Target, a CUB domain of the Drosophila melanogaster cubilin homolog: CDEKISLNGSSRYVYSKFNNAGGYQNDLDCQIVFRVNPDQQISVEFSNFHVQDTDGCRSDYVELRDGGGTFADIIGRFCGQNQPPTLRTTRHTLYMRFVTDNKVTDTGFQVTINAI

Starting binder, a 116-residue nanobody: EVQLVESGGGQVETGGSLRLSCQASGSTSSIYAMAWFRQRPGKEREFVATIYPRLPYETYGSSVKGRFTISRDNAKSTVYLQMNSLKPEDTAVYYCYALEGLSQSWGQGTQVTVSS

Folding the sequences together gives this model.
Amino acid sequence: CDEKISLNGSSRYVYSKFNNAGGYQNDLDCQIVFRVNPDQQISVEFSNFHVQDTDGCRSDYVELRDGGGTFADIIGRFCGQNQPPTLRTTRHTLYMRFVTDNKVTDTGFQVTINAI
Amino acid sequence: EVQLVESGGGQVETGGSLRLSCQASGSTSSIYAMAWFRQRPGKEREFVATIYPRLPYETYGSSVKGRFTISRDNAKSTVYLQMNSLKPEDTAVYYCYALEGLSQSWGQGTQVTVSS
């Protein structure tokens, strides 16, 4: 699943699609691009972060990149029970990829996007 | 590979101050961000502050903004957390964190206790 989300002048957007008490879906490869105004940057805040950790995020993970696509510089790849730190881009776009395998899931995560 | 060692924890009265240090060693040149987290008794580990070795920005959790300051000394590969106006709810184990591409490193933690 792929999405492009523009905040359209709003300073804050809450993305909760993968925050599910019954567990996130298997076999996901979802790419989401968040966009703010070109003179702004993005602050990314995770909450309720529970993503299965298999051998250092080899199976299930959230990947962030500083920019709008797969060629943007990587910020990090996250899984497990410790939420990522709140992170800031240098660009006005943020790429997020959520990948899951066909096995055990967890309750997922919420991400809050702030235009700054 | 990055190793992190925290220091500076201890006991302090409400309204007091402490300064935590986190010294990074190993392959520190690829670190994207360093951060402090804390784990309050009975709670999940929570984000406190982020700093970037190569960017002039800092990010803070809402509960500490205005009271805590994260800073860095790149020559010593050290990050500091200046904690002012401490409250009993700041009592926690404070963890240093480093983000390096696909890898994340944690320190062992340092206890901070704020007495009323």

The site combined target strand residues Ile75 to Phe78 with nearby loop residues, chiefly Ile74 and Asn82 to Thr90. The nanobody's CDR3 covered the hydrophobic patch formed by target Ile75, Phe78 and Leu87, with CDR1 alongside. CDR2 met target Thr86, Arg88 and Thr90, while framework aromatics lay against the stretch around target Pro85. Numbering is sequential along each chain and follows no antibody scheme.

All structures and binding outcomes here were predicted by computation, not measured. Each trial mutated the parent, meaning the best design up to that point.

## Trial 1: Positions 55, 99 and 101

Leu55→Tyr + Leu99→Tyr + Gly101→Phe was strongly disfavored by the calculation. In the parent, Leu55 in CDR2 rested on target Thr90. In CDR3, Leu99 sat among target Ile75, Phe78 and Leu87, and Gly101 skimmed target Ile74 to Arg77. The variant could not be placed reliably, so crowding by the two new CDR3 rings is only a plausible explanation.

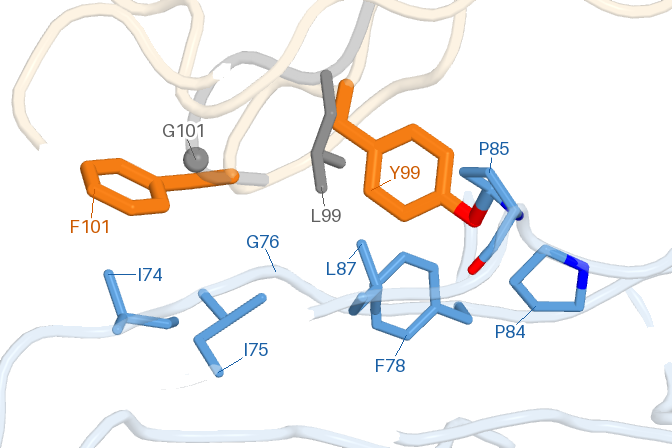
Leu99→Tyr and Gly101→Phe near target Ile74, Ile75, Phe78 and Leu87, with old side chains gray, new ones orange and target residues blue. Dashes in these pictures mark polar contacts in a single prediction; the discussion ignores those that don't recur across predictions.

## Trial 2: Positions 32 and 99

With Tyr32→Asp + Leu99→Ala, predicted affinity fell sharply. Tyr32 in CDR1 had leaned on target Ile75 and hydrogen-bonded to the backbone of target Arg88. No dependable pose emerged, but both mutations removed nonpolar surface that had covered the hydrophobic patch, and aspartate would be costly to bury there.

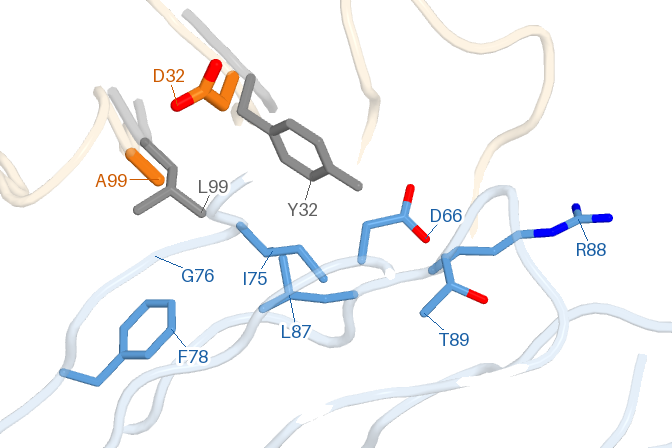
Tyr32→Asp and Leu99→Ala beside target Ile75, Phe78, Leu87 and Arg88.

## Trial 3: Positions 33, 55 and 57

Ala33→Val + Leu55→Met + Tyr57→Asp lowered predicted affinity. Val33 in CDR1, like alanine, only grazed target Leu87. In CDR2, Met55 reached target Arg88 as well as Thr90, and Asp57 replaced aromatic packing on that arginine with a salt bridge. However, binder Tyr52 shifted its hydrogen bond from the backbone of target Arg88 to that of Thr86, and gained contact with target Leu87 as binder Leu99 lost it. The ion pair may not have repaid this rearrangement.

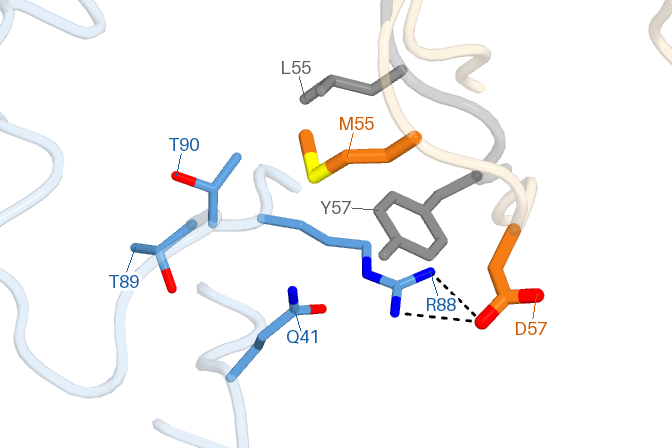
Leu55→Met and Tyr57→Asp with target Arg88, Thr89 and Thr90.

## Trial 4: Positions 57 and 99

Tyr57→Phe + Leu99→Ser was heavily disfavored by the calculation, which found no convincing binding mode. Phenylalanine retained the ring that had lain against target Arg88, whereas serine offered only a short polar side chain to target Ile75, Phe78 and Leu87. The serine therefore seems the likelier cause.

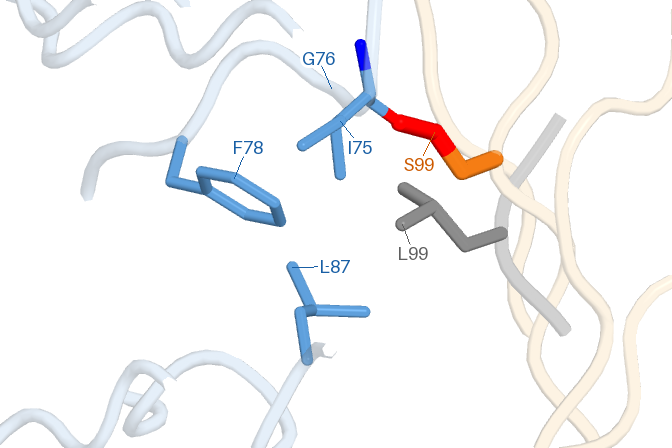
Leu99→Ser facing target Ile75, Gly76, Phe78 and Leu87.

## Trial 5: Positions 32 and 99

Tyr32→Leu + Leu99→Asn brought a large fall in predicted affinity and left the pose uncertain. Leucine could not reproduce the tyrosine's hydrogen bond to the backbone of target Arg88. Asparagine is close to leucine in size, but its amide would find few partners among the target's nonpolar side chains, suggesting that position 99 needed more than a matching shape.

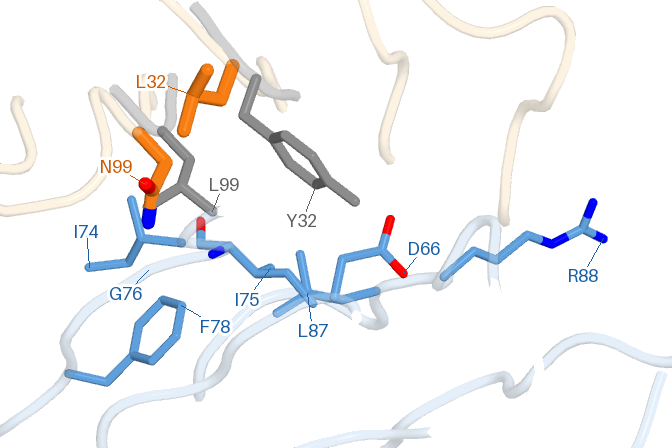
Tyr32→Leu and Leu99→Asn near target Ile75, Phe78, Leu87 and Arg88.

## Trial 6: Positions 52 and 101

For Tyr52→Trp + Gly101→Asp, predicted affinity dropped steeply. Tyr52 in CDR2 had both lain against target Arg88 and hydrogen-bonded to its backbone. Tryptophan may have been too bulky there, or aspartate may have put a charge too near target Ile74 and Ile75. Without a trustworthy pose, these readings could not be separated.

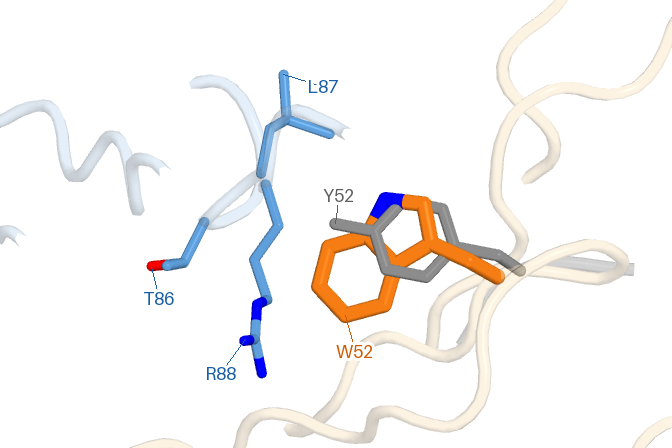
Tyr52→Trp alongside target Thr86, Leu87 and Arg88.

## Trial 7: Positions 33 and 99

Ala33→Met + Leu99→Val was strongly disfavored by the calculation, and the complex was poorly defined. Methionine added length where alanine had just reached target Leu87. Valine kept position 99 hydrophobic, but it is shorter than leucine and branches closer to the backbone. Nonpolar character was apparently insufficient without the fit.

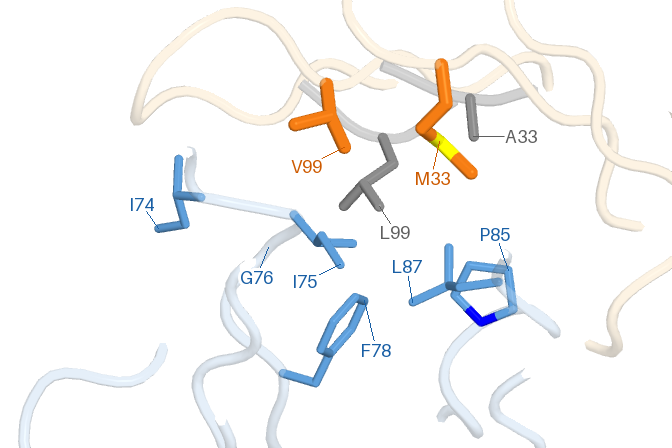
Ala33→Met and Leu99→Val near target Ile75, Phe78, Pro85 and Leu87.

## Trial 8: Positions 52 and 97

With Tyr52→Ile + Tyr97→Gly, predicted affinity fell and no reliable pose was obtained. Isoleucine lacked a hydroxyl to offer the backbone of target Arg88, and glycine removed the CDR3 ring that had covered target Pro85. Aromatic faces pair well with proline, so either loss could have contributed.

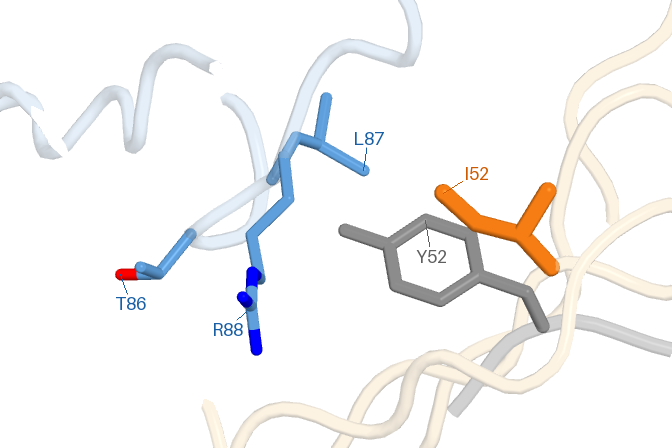
Tyr52→Ile next to target Thr86, Leu87 and Arg88.

## Trial 9: Positions 32, 99 and 104

Tyr32→Phe + Leu99→Gln + Gln104→Ile greatly reduced predicted affinity. Gln104 in CDR3 had hydrogen-bonded to the backbone of target Arg77 and rested on target Phe78. The variant's placement was unresolved, but its polarity looked mismatched: two side chains that had bonded to target backbone became nonpolar, while the one in the hydrophobic patch became polar.

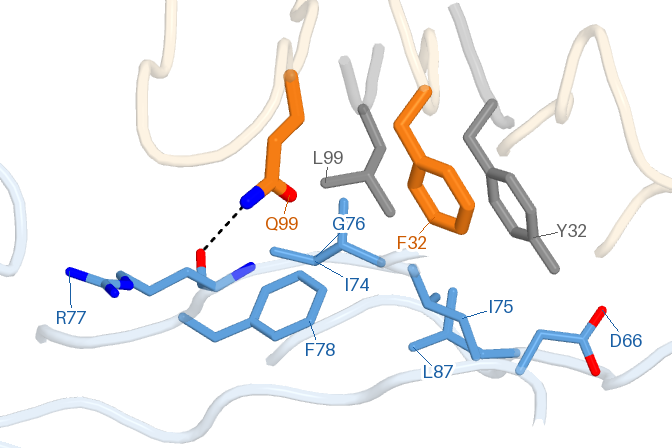
Tyr32→Phe and Leu99→Gln with target Ile75, Arg77, Phe78 and Leu87.

## Trial 10: Positions 52 and 55

Tyr52→Asn + Leu55→Val left predicted affinity essentially unchanged, and the starting design remained the parent. Val55 preserved the contact with target Thr90. Asn52 only brushed target Arg88, giving up the tyrosine's packing and backbone hydrogen bond, which suggests that neither was indispensable.

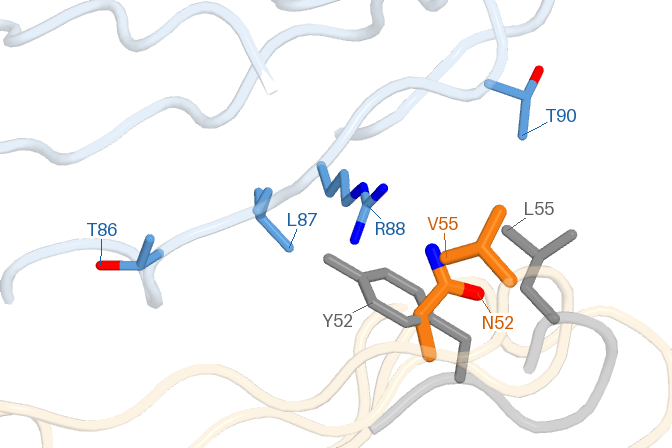
Tyr52→Asn and Leu55→Val beside target Thr86, Leu87, Arg88 and Thr90.

## Trial 11: Positions 28 and 52

Thr28→Val + Tyr52→Phe was favored by the calculation and became the parent. Position 28 in CDR1 had no persistent target contact before or after. Phe52 lost the hydrogen bond to the backbone of target Arg88 but now lay against target Leu87 as well as Arg88. The added nonpolar contact may explain the gain, although an indirect effect of Val28 cannot be excluded.

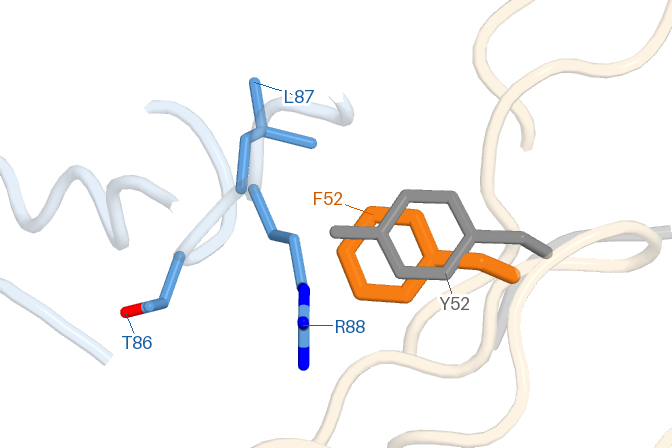
Tyr52→Phe against target Thr86, Leu87 and Arg88.

## Trial 12: Positions 33 and 104

Ala33→Trp + Gln104→Ser sent predicted affinity far below that of the new parent, and no credible pose was found. Tryptophan probably needed more room than existed beside target Leu87. Serine may also have been too short to reach target Phe78 and the Arg77 backbone as glutamine had.

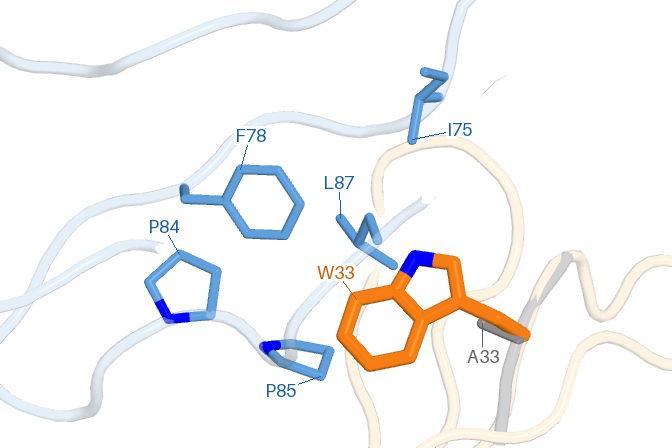
Ala33→Trp, overlaid on the parent's pose, near target Ile75, Phe78, Pro85 and Leu87.

## Trial 13: Positions 97 and 101

Tyr97→Val + Gly101→Thr was heavily disfavored by the calculation. Valine removed the aromatic face from target Pro85, and threonine introduced a branched side chain where CDR3 had passed close to target Ile74 and Ile75. Either could have unseated the loop, but the modelled complex was too uncertain to tell.

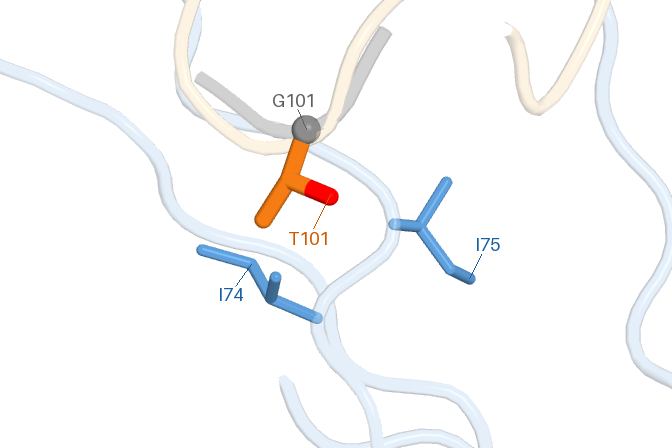
Gly101→Thr beside target Ile74 and Ile75.

## Trial 14: Positions 32 and 101

After Tyr32→Val + Gly101→Tyr, predicted affinity fell sharply. Tyr101 settled against target Ile74, which glycine had scarcely reached. Val32, however, made no lasting contact, forfeiting both target Ile75 and the Arg88 backbone. That loss may have outweighed the new packing, or CDR3 may have depended on the conformational freedom of glycine.

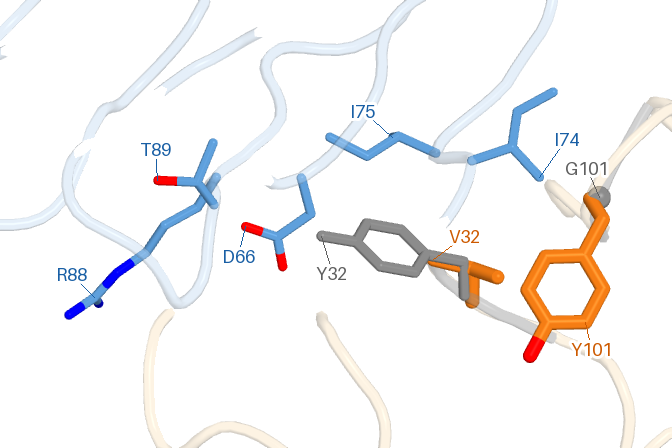
Tyr32→Val and Gly101→Tyr near target Ile74, Ile75 and Arg88.

## Trial 15: Positions 52, 100 and 103

With Phe52→Gln + Glu100→Gln + Ser103→Arg, predicted affinity rose, and all three mutations were carried forward. Gln52 stayed against target Arg88 and restored the hydrogen bond to its backbone, while binder Thr59 gained a hydrogen bond to the same arginine. Positions 100 and 103 in CDR3 had no stable target contact in either design. The added bonds offer one explanation, though the binder's more positive charge could also have mattered.

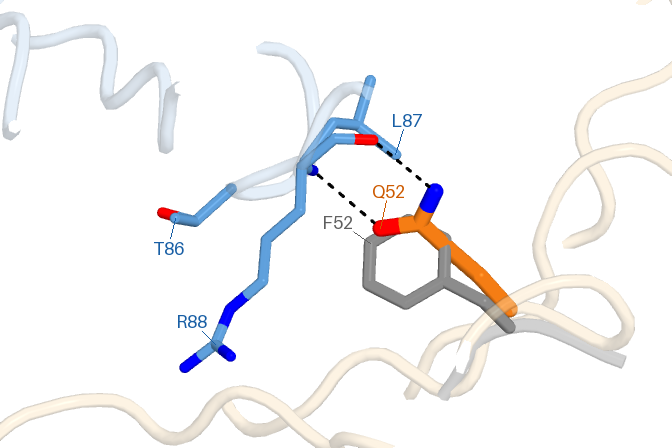
Phe52→Gln with target Thr86, Leu87 and Arg88.

## Trial 16: Positions 97 and 102

Tyr97→Trp + Leu102→Tyr was strongly disfavored by the calculation. Trp97 still covered target Pro85. Tyr102 in CDR3 kept the leucine's contacts with target Ile74 and Arg77 and added a hydrogen bond to target Arg65. Binder Ala35 and Leu99 also gained packing against target Pro85 and Gly76, respectively. These contacts do not account for the fall.

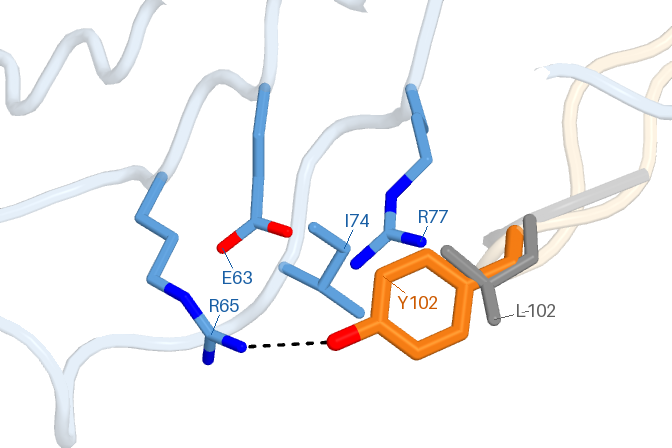
Leu102→Tyr among target Glu63, Arg65, Ile74 and Arg77.

## Trial 17: Positions 32 and 57

Tyr32→Lys + Tyr57→Gln raised predicted affinity, and the variant became the parent. Tyr32 had contacted target Ile75 and hydrogen-bonded to target Asp66 and the Arg88 backbone, whereas Lys32 merely grazed target Ile74 and Ile75. Gln57 exchanged ring packing on target Arg88 for a hydrogen bond, and binder Leu99 gained contact with target Gly76. An amide is a good partner for arginine, which may have offset the losses at position 32, but neither mutation was tested alone.

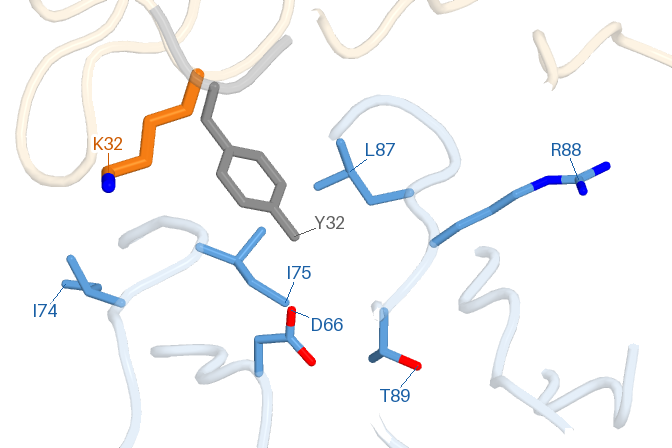
Tyr32→Lys near target Asp66, Ile74, Ile75 and Arg88.

## Trial 18: Positions 52 and 57

Gln52→Phe + Gln57→Tyr was about neutral in the calculation, so the parent kept its glutamines. Phe52 lay against target Leu87 and Arg88, and Tyr57 against target Ser43 and Ile116. Hydrogen bonds from binder positions 52, 57 and 59 to target Arg88 disappeared, while the backbone of binder Pro56 formed a new one. Aromatic and polar arrangements seemed to serve this edge of the site similarly.

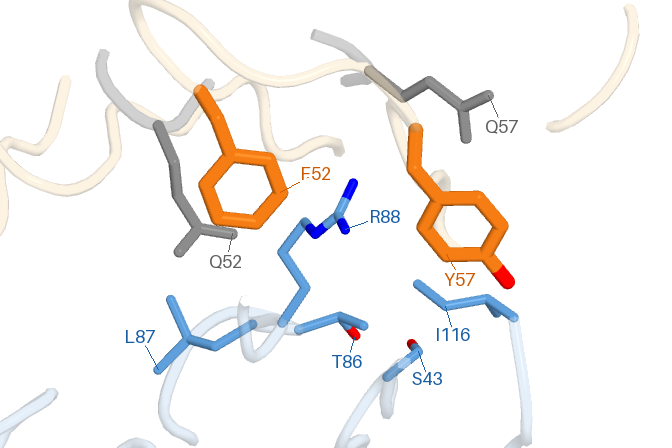
Gln52→Phe and Gln57→Tyr with target Ser43, Leu87, Arg88 and Ile116.

## Trial 19: Positions 50 and 57

Thr50→Leu + Gln57→Tyr caused a steep fall in predicted affinity. Thr50 in CDR2 had hydrogen-bonded to the backbone of target Thr86; leucine instead pressed on target Pro85 and Leu87. Tyr57 traded a hydrogen bond to target Arg88 for packing. Binder Phe37, Gln52 and Leu99 lost contact with target Gln83, Leu87 and Gly76, respectively. Since earlier parents had accommodated Tyr57, the likelier cause was Leu50, which could not satisfy a backbone polar group.

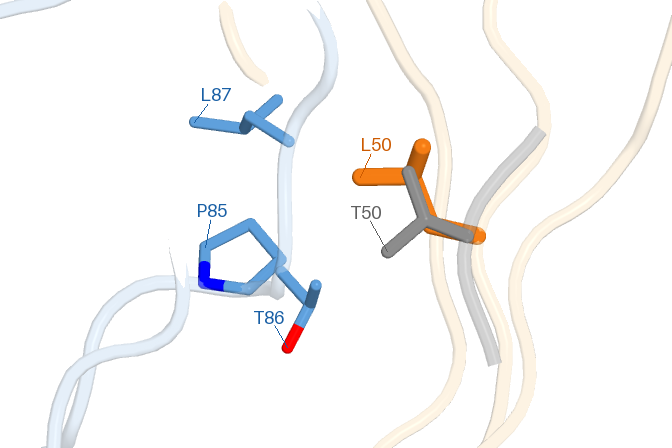
Thr50→Leu facing target Pro85, Thr86 and Leu87.

## The resulting design and the target's preferences

The best design came from trial 17 and carried Thr28→Val + Tyr32→Lys + Tyr52→Gln + Tyr57→Gln + Glu100→Gln + Ser103→Arg. The calculation strongly favored it over the start and defined its interface with confidence.

Final sequence: EVQLVESGGGQVETGGSLRLSCQASGSVSSIKAMAWFRQRPGKEREFVATIQPRLPQETYGSSVKGRFTISRDNAKSTVYLQMNSLKPEDTAVYYCYALQGLRQSWGQGTQVTVSS

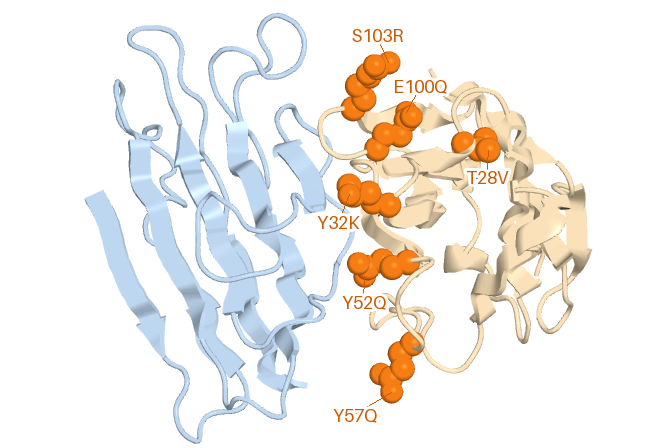
The whole final complex, with the target pale blue, the binder pale orange and side chains that differ from the start as orange spheres.

The predictions favor a binder with a closely fitted hydrophobic center. Leu99 fills the patch of target Ile75, Phe78 and Leu87, and Leu102 covers target Ile74 and Arg77. Gly101 and Gln104 both hydrogen-bond to the backbone of target Arg77, the glycine through its own backbone. Binder aromatics Phe37, Phe47 and Tyr97 surround target Pro85, Trp106 meets target Asn82, and the small, polar Thr50 bonds to the backbone of target Thr86.

The predictions allow more variety around target Arg88. They favor neutral hydrogen-bonding partners in binder Gln52, Gln57 and Thr59, although Phe52 with Tyr57 served about equally well. Position 55 accepted leucine or valine against target Thr90, and position 32 did not have to remain aromatic.

The changes to avoid are replacing Leu99, Tyr97 or Gln104, giving Gly101 a side chain, enlarging Ala33 and, more tentatively, putting a bulky hydrophobe at position 50. Every variant with such a change was disfavored by the calculation, though always in company with other mutations. An extra salt bridge or aromatic contact did not by itself ensure higher predicted affinity, and the favored variants all left the center intact while changing its surroundings.